# Reading a nanobody interface on a SiaC-family protein, one change at a time

The target is a SiaC-family regulatory phosphoprotein domain from Bacteroidales, possibly one domain of a longer protein.

Target sequence: MGFLVEETKITPFVSIEEGKITMKGRSIPEDSFEFYDPVLRACQDYVLNPPPNTEIIIHLDYVNSGSKKFLTNILTVFEGSYLQGNNYSIKWYYDVDDESIHDLGNDLKGIIKIPIQVILCDD

The binder is a nanobody, a single antibody domain that makes contact through three loops, CDR1, CDR2 and CDR3. Its residues are numbered sequentially along the chain, not by an antibody scheme.

Starting nanobody: DVQLVESGGGSVQAGGSLRLSCAASGRTSYIAAMAWFRQAPGKEREFVVAIITYSGSTSYADSVKGRFTISVDNAKDTVYLQMNSLKPEDTAVYYCAADFLPLDDFGDPDYWGLGTQVTVSS

A model of the two together, with the target as the first chain:
């Protein structure tokens, strides 16, 4: 059973499927709790019986302060599962000249124990 | 929004123990980390301990390592601070705080409780 949220101008695409989790787009919701609470619950459900390997792919171009809080929460949910022995990898993409997203990826890499690969998206 | 309510404060003799609780309510999905700070009379508020709620990772101030233990009950959105081997220097108002990142220095937590008094007499 999967979880899917369509992208809007101010909220990202989110897909949670067995073995692959994807977030893409802009995250500037007016009410971050309203947008992210169901995403967080889906992540909590995912880790109850995770597959052996999960790839997490994140490519955001704007992230407001409320979204940063929830993104951190989401990653710590998976970190809890990772510390229990399940395999996770995170690919954090940033666009050319996007210092803000690049710096956020590196900040998270310093906080989150799941391996985070910070990758320049050279399109 | 998030509300934080502390309990468990009181008076104890040096060498004694106390257990503080902080119950979070409201939009608790905002919370990535919970922490305890304390403020003694005439002093700046200081960091005591923090926990990342979903992973359980902890960070302690040097002055309390080995004596204080933080834990979390995510089913009740509650954190606990077990304080053992209490000293007169631990006398302070203890504040529960919450934020989206671990509190590893003198940051600005987004949410604060009202505080609970701990008094350690010699």
């Amino acid at each position: 059973m999967g979880f899917l949220v369509e992208e809007t101008k101010i909220t990202p695409f989110v897909s949670i499927e067995e073995g692959k989790i994807t977030m893409k787009g802009r995250s500037i919701p007016e009410d971050s709790f309203e947008f992210y609470d169901p995403v967080l619950r889906a992540c909590q459900d995912y880790v109850l019986n995770p597959p052996p390997n999960t790839e997490i792919i994140i490519h955001l171009d704007y992230v407001n302060s409320g979204s940063k809080k929830f993104l951190t929460n989401i990653l710590t949910v998976f970190e809890g599962s990772y510390l229990q022995g399940n395999n996770y990898s995170i690919k954090w993409y940033y666009d050319v000249d996007d210092e803000s997203i690049h710096d956020l990826g590196n900040d998270l890499k310093g906080i989150i124990k799941i391996p985070i690969q910070v990758i320049l998206c050279d399109d | 929004d998030v509300q934080l309510v502390e309990s468990g404060g009181g008076s104890v003799q040096a060498g004694g123990s106390l257990r503080l609780s902080c119950a979070a309510s409201g939009r608790t999905s905002y919370i990535a980390a919970m922490a305890w700070f304390r403020q003694a009379p005439g002093k700046e508020r200081e960091f005591v301990v923090a926990i990342i709620t979903y992973s359980g990772s902890t960070s302690y101030a040097d002055s309390v390592k080995g004596r204080f233990t933080i834990s979390v009950d995510n089913a009740k959105d509650t954190v606990y601070l077990q304080m053992n081997s209490l000293k007169p220097e631990d006398t302070a108002v203890y504040y529960c705080a919450a934020d989206f990142l671990p509190l590893d220095d003198f940051g600005d937590p987004d949410y604060w409780g009202l505080g609970t008094q701990v008094t350690v007499s010699s």

The site is mostly helical and chemically mixed. It offers aromatic F33 and F70, acidic D31, D37 and E79, basic K69, polar N73 and T76, and greasy V77 and I111. In the starting design, CDR1 lies near F33, D37 and N73, CDR2 near T76 and E79, and CDR3 near K69, T72 and I111.

Nothing here was tested at the bench: the structures and the effects on binding all come from computation. Each mutant is compared with the reference, the best design so far, and replaces it only if it ranks higher.

## CDR2 against N73, T76 and V77

What happens if Y54 in CDR2 is changed to S (Y54S)? In the reference, Y54 rests against the target's N73, T76 and V77.

Result: Y54S is predicted to impair binding, and the reference stays. The model gives no reliable placement for the mutant, so its new contacts are unknown. S is much smaller than Y, so lost contact area is a possible reason.

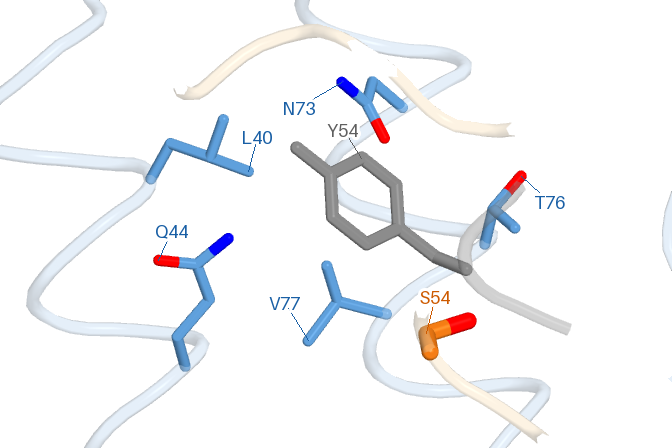
Close-up of Y54S, with the old side chain gray, the new one orange, and the target's L40, Q44, N73, T76 and V77 blue. The close-ups each come from a single predicted structure, whose polar contacts are dashed; the text follows the consensus of the predictions, so the two can differ.

How does R27P/I31R/Y54F/S57H compare? R27 in CDR1 forms a salt bridge with the target's D31 and touches F33. I31 grazes N73, Y54 covers N73, T76 and V77, and S57 in CDR2 grazes K113.

Result: The four changes together are expected to reduce affinity, and none is kept. No dependable pose is available. Swapping R27 for P removes a positive charge facing D31, which may contribute, but the blame cannot be divided.

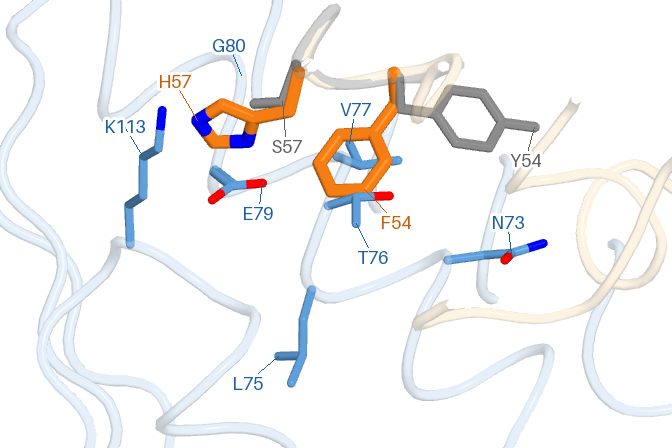
Close-up of Y54F and S57H laid onto the earlier design's pose, with the target's N73, T76, V77, E79 and K113 among the residues drawn.

What does R27Q/S29Y/A32L/S55Y do? Besides the R27 contacts, S29 hydrogen-bonds to the target's D37 and, through its backbone, to N73. A32 only grazes N73, while S55 in CDR2 hydrogen-bonds to E79.

Result: This mutant ranks lower, so the reference is unchanged. Its contacts cannot be read with confidence. Three of the new side chains are much bulkier than the old ones, so crowding is one plausible cause.

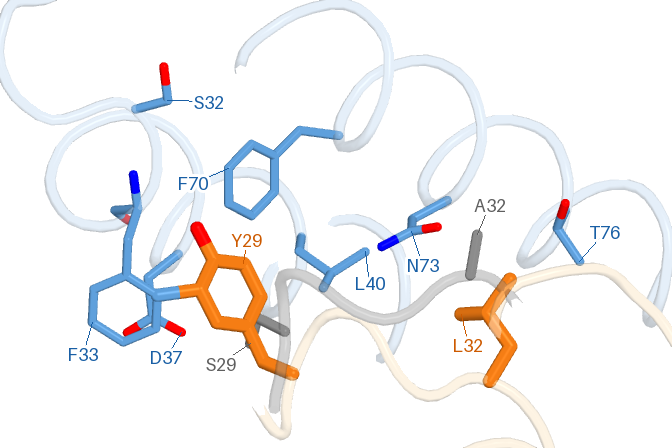
Close-up of S29Y and A32L, with the target's F33, D37, F70, N73 and T76 among the residues drawn.

Would a larger aromatic ring serve at position 54, as in Y54W? Y54 still lies over the target's N73, T76 and V77.

Result: Predicted binding is reduced, and Y54 stays. There is no trustworthy pose to explain it. W keeps the aromatic character but is larger and lacks Y's hydroxyl, and either difference might matter.

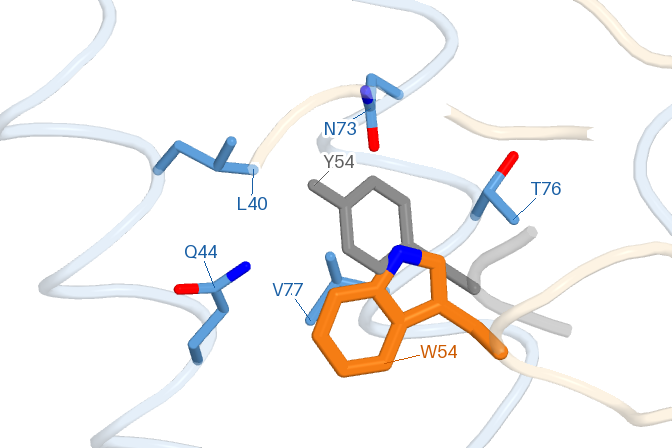
Close-up of Y54W, with the target's L40, Q44, N73, T76 and V77 drawn.

## Three loops across the helices

What follows from A32Y/I52V/L101R/D110Y? A32 grazes the target's N73, and I52 in CDR2 touches T76. In CDR3, L101 touches T72 and D110 forms a salt bridge with K69.

Result: The mutant is expected to bind less tightly, and the reference stands. The model does not settle on a pose. L101R adds a positive charge and D110Y removes a negative one near K69, a likely electrostatic cost, though the other changes may share it.

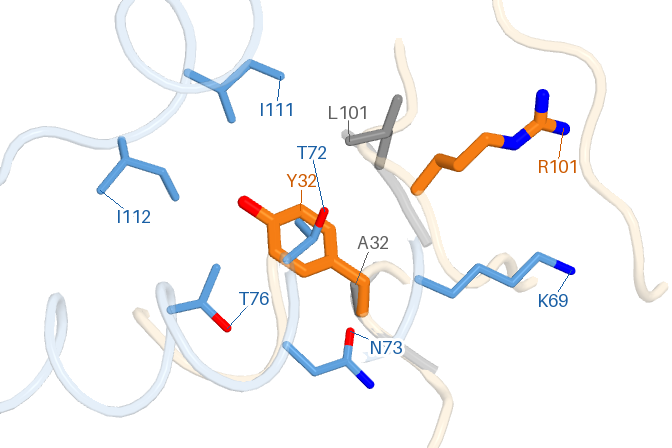
Close-up of L101R and A32Y laid onto the earlier design's pose, with the target's K69, T72, N73, T76 and I111 among the residues drawn.

What about Y30H/Y54S/F100E? Y30 in CDR1 rests on the target's F33 and F70, and its backbone hydrogen-bonds to N73. Y54 meets N73, T76 and V77, and F100 in CDR3 lies along K69.

Result: Binding is predicted to be impaired, and nothing carries forward. No firm contacts can be assigned. All three changes give up an aromatic side chain of the original kind, which may weaken the fit to this partly aromatic surface.

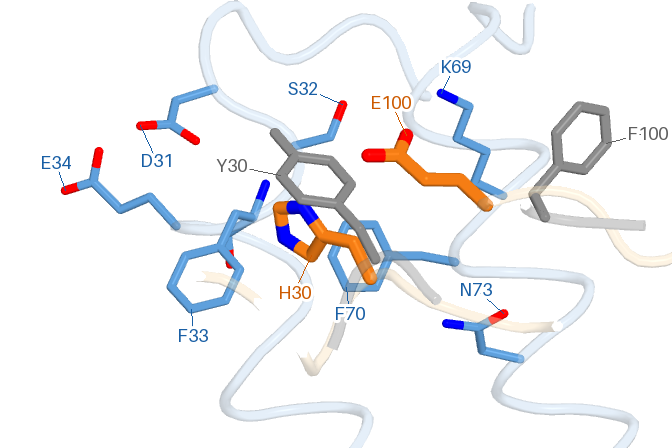
Close-up of Y30H and F100E laid onto the earlier design's pose, with the target's F33, K69, F70 and N73 among the residues drawn.

How does I52L/Y54E/F100L/P102T fare? I52 touches the target's T76, Y54 touches N73, T76 and V77, F100 lies along K69, and P102 in CDR3 meets I111.

Result: This combination ranks lower than the reference, which remains in place. Its pose is too uncertain to interpret. Y54E puts a negative charge where Y met greasy V77, a possible penalty, but the four effects are not separated.

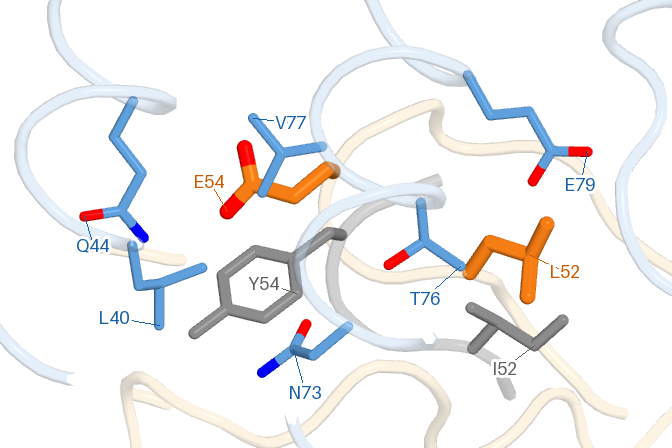
Close-up of Y54E and I52L, with the target's N73, T76, V77 and E79 among the residues drawn.

What becomes of S29F/Y54N/S55G? S29 bonds to the target's D37 and N73, the latter through its backbone. Y54 covers N73, T76 and V77, and S55 hydrogen-bonds to E79.

Result: Affinity is expected to fall, and the reference holds. The new contacts remain unresolved. F29 and G55 both lack the hydroxyl that S carries, so lost polar contacts with D37 and E79 could be involved.

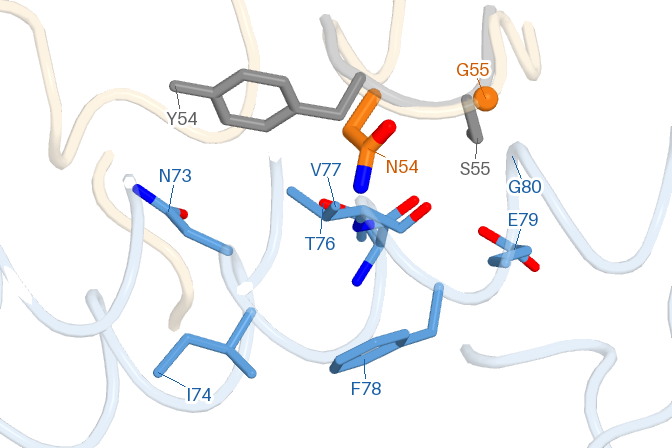
Close-up of Y54N and S55G laid onto the earlier design's pose, with the target's N73, T76, V77 and E79 among the residues drawn.

What if Y54N comes instead with F100Y/P102G? The old residues touch the target's N73, T76 and V77 (Y54), K69 (F100) and I111 (P102).

Result: Predicted binding is improved, and all three changes enter the reference. N54 hydrogen-bonds to N73 and T76 while still touching T76 and V77. Y100 stays on K69, G102 has no lasting contact, A32 now meets N73, and Y30 loses its backbone bond there. N54's polar side chain suits N73 and T76, but the gain belongs to the trio.

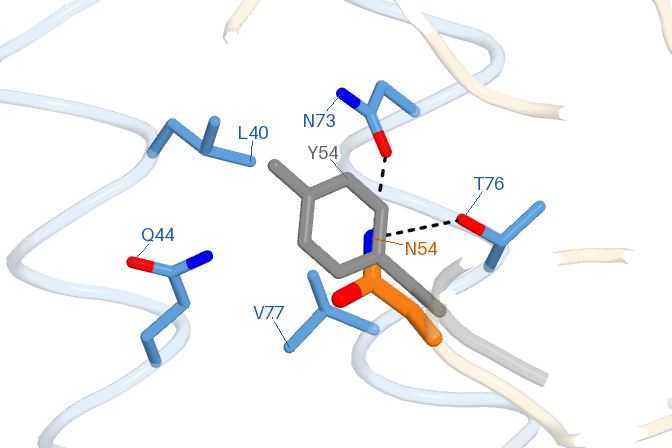
Close-up of Y54N, with the target's L40, Q44, N73, T76 and V77 drawn.

## The CDR2 edge by E79

What does S57R do on its own? S57 only grazes the target's L83 and K113.

Result: S57R is expected to enhance affinity and joins the reference. R57 forms a salt bridge with E79, touches L83 and K113, and hydrogen-bonds to the backbone of I111. S55 regains a bond to E79, while N54 loses its bond to T76. Opposite charges on R57 and E79 probably help, despite the nearby positive charge of K113.

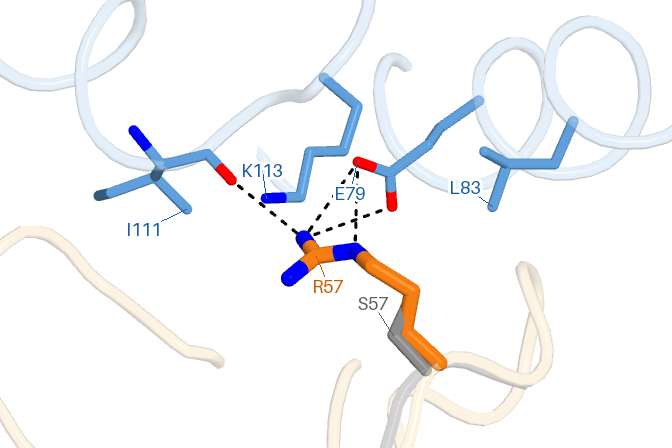
Close-up of S57R, with the target's E79, L83, I111 and K113 drawn.

Can S29D/Y30N/N54A/R57W match it? S29 touches the target's F33 and F70 and bonds to D37 and, by its backbone, N73. Y30 rests on F33 and F70, N54 bonds to N73 and touches T76 and V77, and R57 holds E79.

Result: Binding is predicted to be strongly impaired, and the reference is kept. No clear pose emerges. R57W removes the charge that paired with E79, a likely part of the loss, though three other changes came with it.

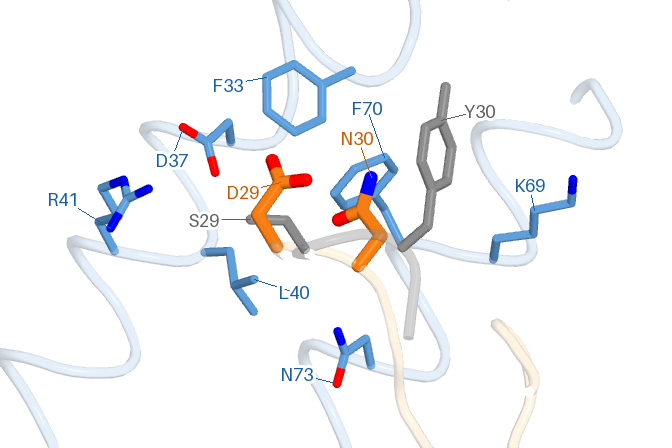
Close-up of S29D and Y30N laid onto the earlier design's pose, with the target's F33, D37, F70 and N73 among the residues drawn.

## CDR3 near T72 and I111

What if L101 in CDR3 loses its side chain, as in L101G? L101 touches the target's I111.

Result: The mutant ranks higher and becomes the reference. The binder's pose shifts, and G101 only skims K69, T72 and N73. Y30 gains a hydrogen bond to D37 and contact with L40, while R27 loses its salt bridge with D31 and S29 its contacts with F33 and D37. G's small size may permit this resettling, but the traded contacts do not fully explain the gain.

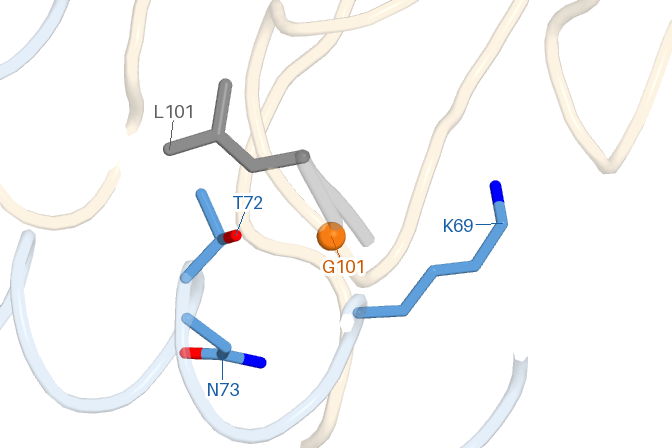
Close-up of L101G, with the old binder laid onto the new pose and the target's K69, T72 and N73 drawn.

How does S55Y/Y100L/L103T compare? S55 bonds to the target's E79. Y100 touches F33, K69 and F70, with a backbone bond to N73, and L103 in CDR3 grazes I111.

Result: Predicted binding is greatly reduced, so the reference does not change. The mutant's contacts cannot be trusted. Y100L removes an aromatic ring beside F33 and F70, a plausible contributor among the three.

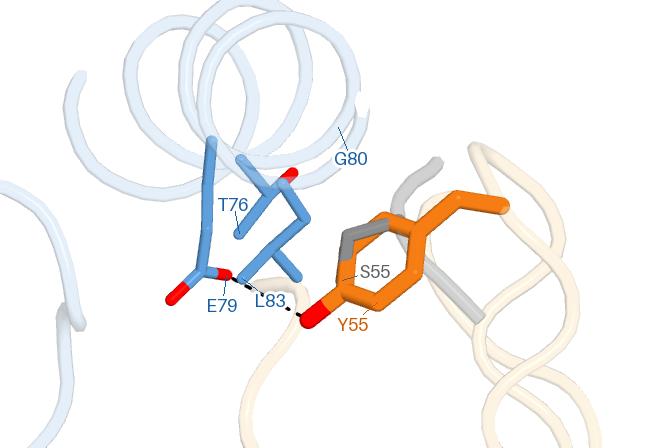
Close-up of S55Y, with the target's T76, E79, G80 and L83 drawn.

## CDR1 by D37 and Q44, CDR3 by K69

What does S29Y/I52N/D108E bring? In the shifted pose S29 has no lasting contact, nor does D108 in CDR3, while I52 touches the target's T76.

Result: Predicted binding is improved, and the three changes are adopted. Y29 reaches L40, R41 and Q44, hydrogen-bonding to Q44. N52 stays on T76, and E108 forms a backbone bond to K69. F106 gains D107 and I111, while R57 loses its bond to the I111 backbone. Y's larger surface likely helps at 29, but the changes are not isolated.

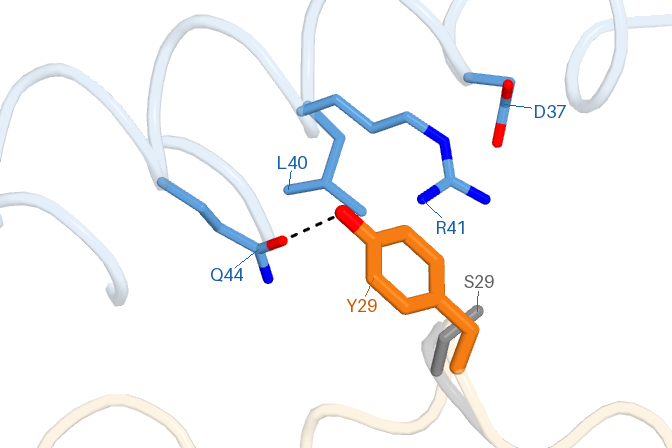
Close-up of S29Y, with the target's D37, L40, R41 and Q44 drawn.

What happens with Y30A/D104L/P109Y/D110S? Y30 touches the target's F33, D37, L40 and F70, bonding to D37 and, by its backbone, N73. D104 meets I111, P109 touches nothing steadily, and D110 forms a salt bridge with K69.

Result: This mutant is predicted to improve binding and becomes the reference. A30 keeps the backbone bond to N73, S110 hydrogen-bonds to K69, and L104 and Y109 have no steady contact. Y29 now bonds to D37 and, by its backbone, Q44. S55 loses its bond to E79, and F106 its contacts with D107 and I111. Smaller A30 may leave Y29 more room, but the contacts do not settle which change matters.

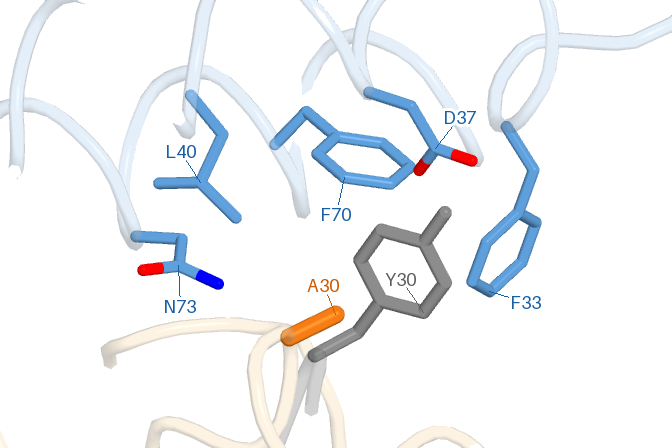
Close-up of Y30A, with the target's F33, D37, L40, F70 and N73 drawn.

Can the CDR3 glycines become alanines, as in G101A/G102A/E108A? G101 skims the target's K69 and T72, G102 makes a backbone bond to T72, and E108 makes one to K69.

Result: Affinity is expected to drop sharply, and the reference stays. The pose is unresolved. Even A's small side chain may crowd a loop this close to the target, though E108A could also contribute.

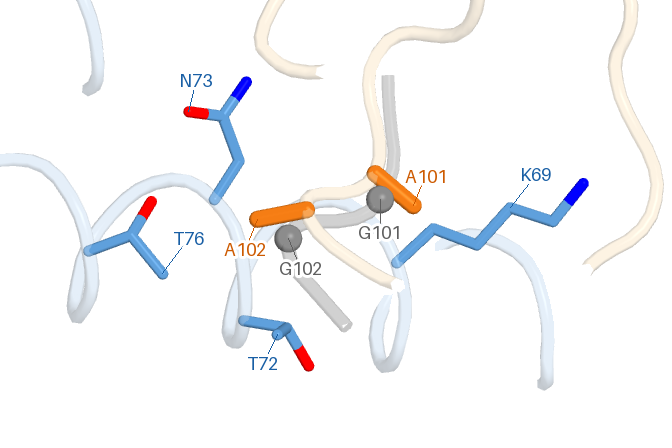
Close-up of G102A and G101A, with the target's K69, T72, N73 and T76 drawn.

What of Y29D/G102R/F106I/E108D? Y29 touches the target's D37, L40 and R41, bonding to D37 and, by its backbone, Q44. G102 and E108 make backbone bonds to T72 and K69, and F106 lies on K68.

Result: The mutant ranks far lower, and none of its changes is kept. No reliable contacts replace the old ones. Y29D sets a negative charge near D37, where repulsion is likely, but the others may add to the loss.

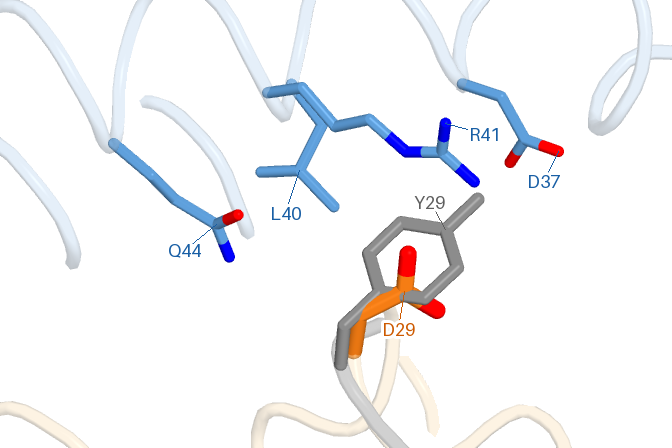
Close-up of Y29D laid onto the earlier design's pose, with the target's D37, L40, R41 and Q44 drawn.

## The final design and what this target wants

The best design is the Y30A/D104L/P109Y/D110S mutant, which also carries S29Y, I52N, Y54N, S57R, F100Y, L101G, P102G and D108E. It is predicted to bind far better than the start.

Final nanobody: DVQLVESGGGSVQAGGSLRLSCAASGRTYAIAAMAWFRQAPGKEREFVVAINTNSGRTSYADSVKGRFTISVDNAKDTVYLQMNSLKPEDTAVYYCAADYGGLLDFGEYSYWGLGTQVTVSS

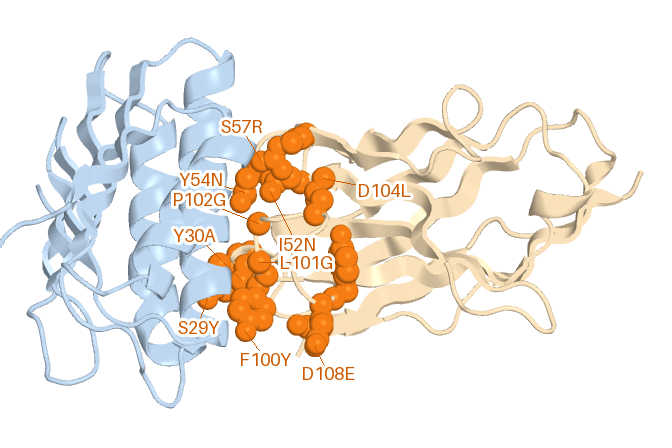
The whole final complex, with the target pale blue, the binder pale orange, and the side chains that differ from the start shown as orange spheres.

The clearest lessons come from changes made alone. At 57, the predictions favor a long, positive R that can pair with the target's E79. At 101, they favor G over L, and the mutants that placed R or A there, always with other changes, rank lower.

The rest is more tentative, because the changes came together. Position 29 appears to want Y, which reaches D37, L40, R41 and Q44, but only in the later pose: S29Y also appears in an early mutant that ranks lower. D at 29 is best avoided beside D37. Position 30 can be a small A, since its backbone does the bonding to N73.

Positions 52 and 54 favor polar N facing N73 and T76, although Y54N also fails in one combination, so its partners matter. Position 100 favors an aromatic ring near F33, K69 and F70; mutants with E or L there rank lower. G102 lies close to T72, and bulkier replacements look risky. Near K69, the final design uses D99 for a salt bridge and S110 for a hydrogen bond, so acidic or polar groups suit it better than added positive charge.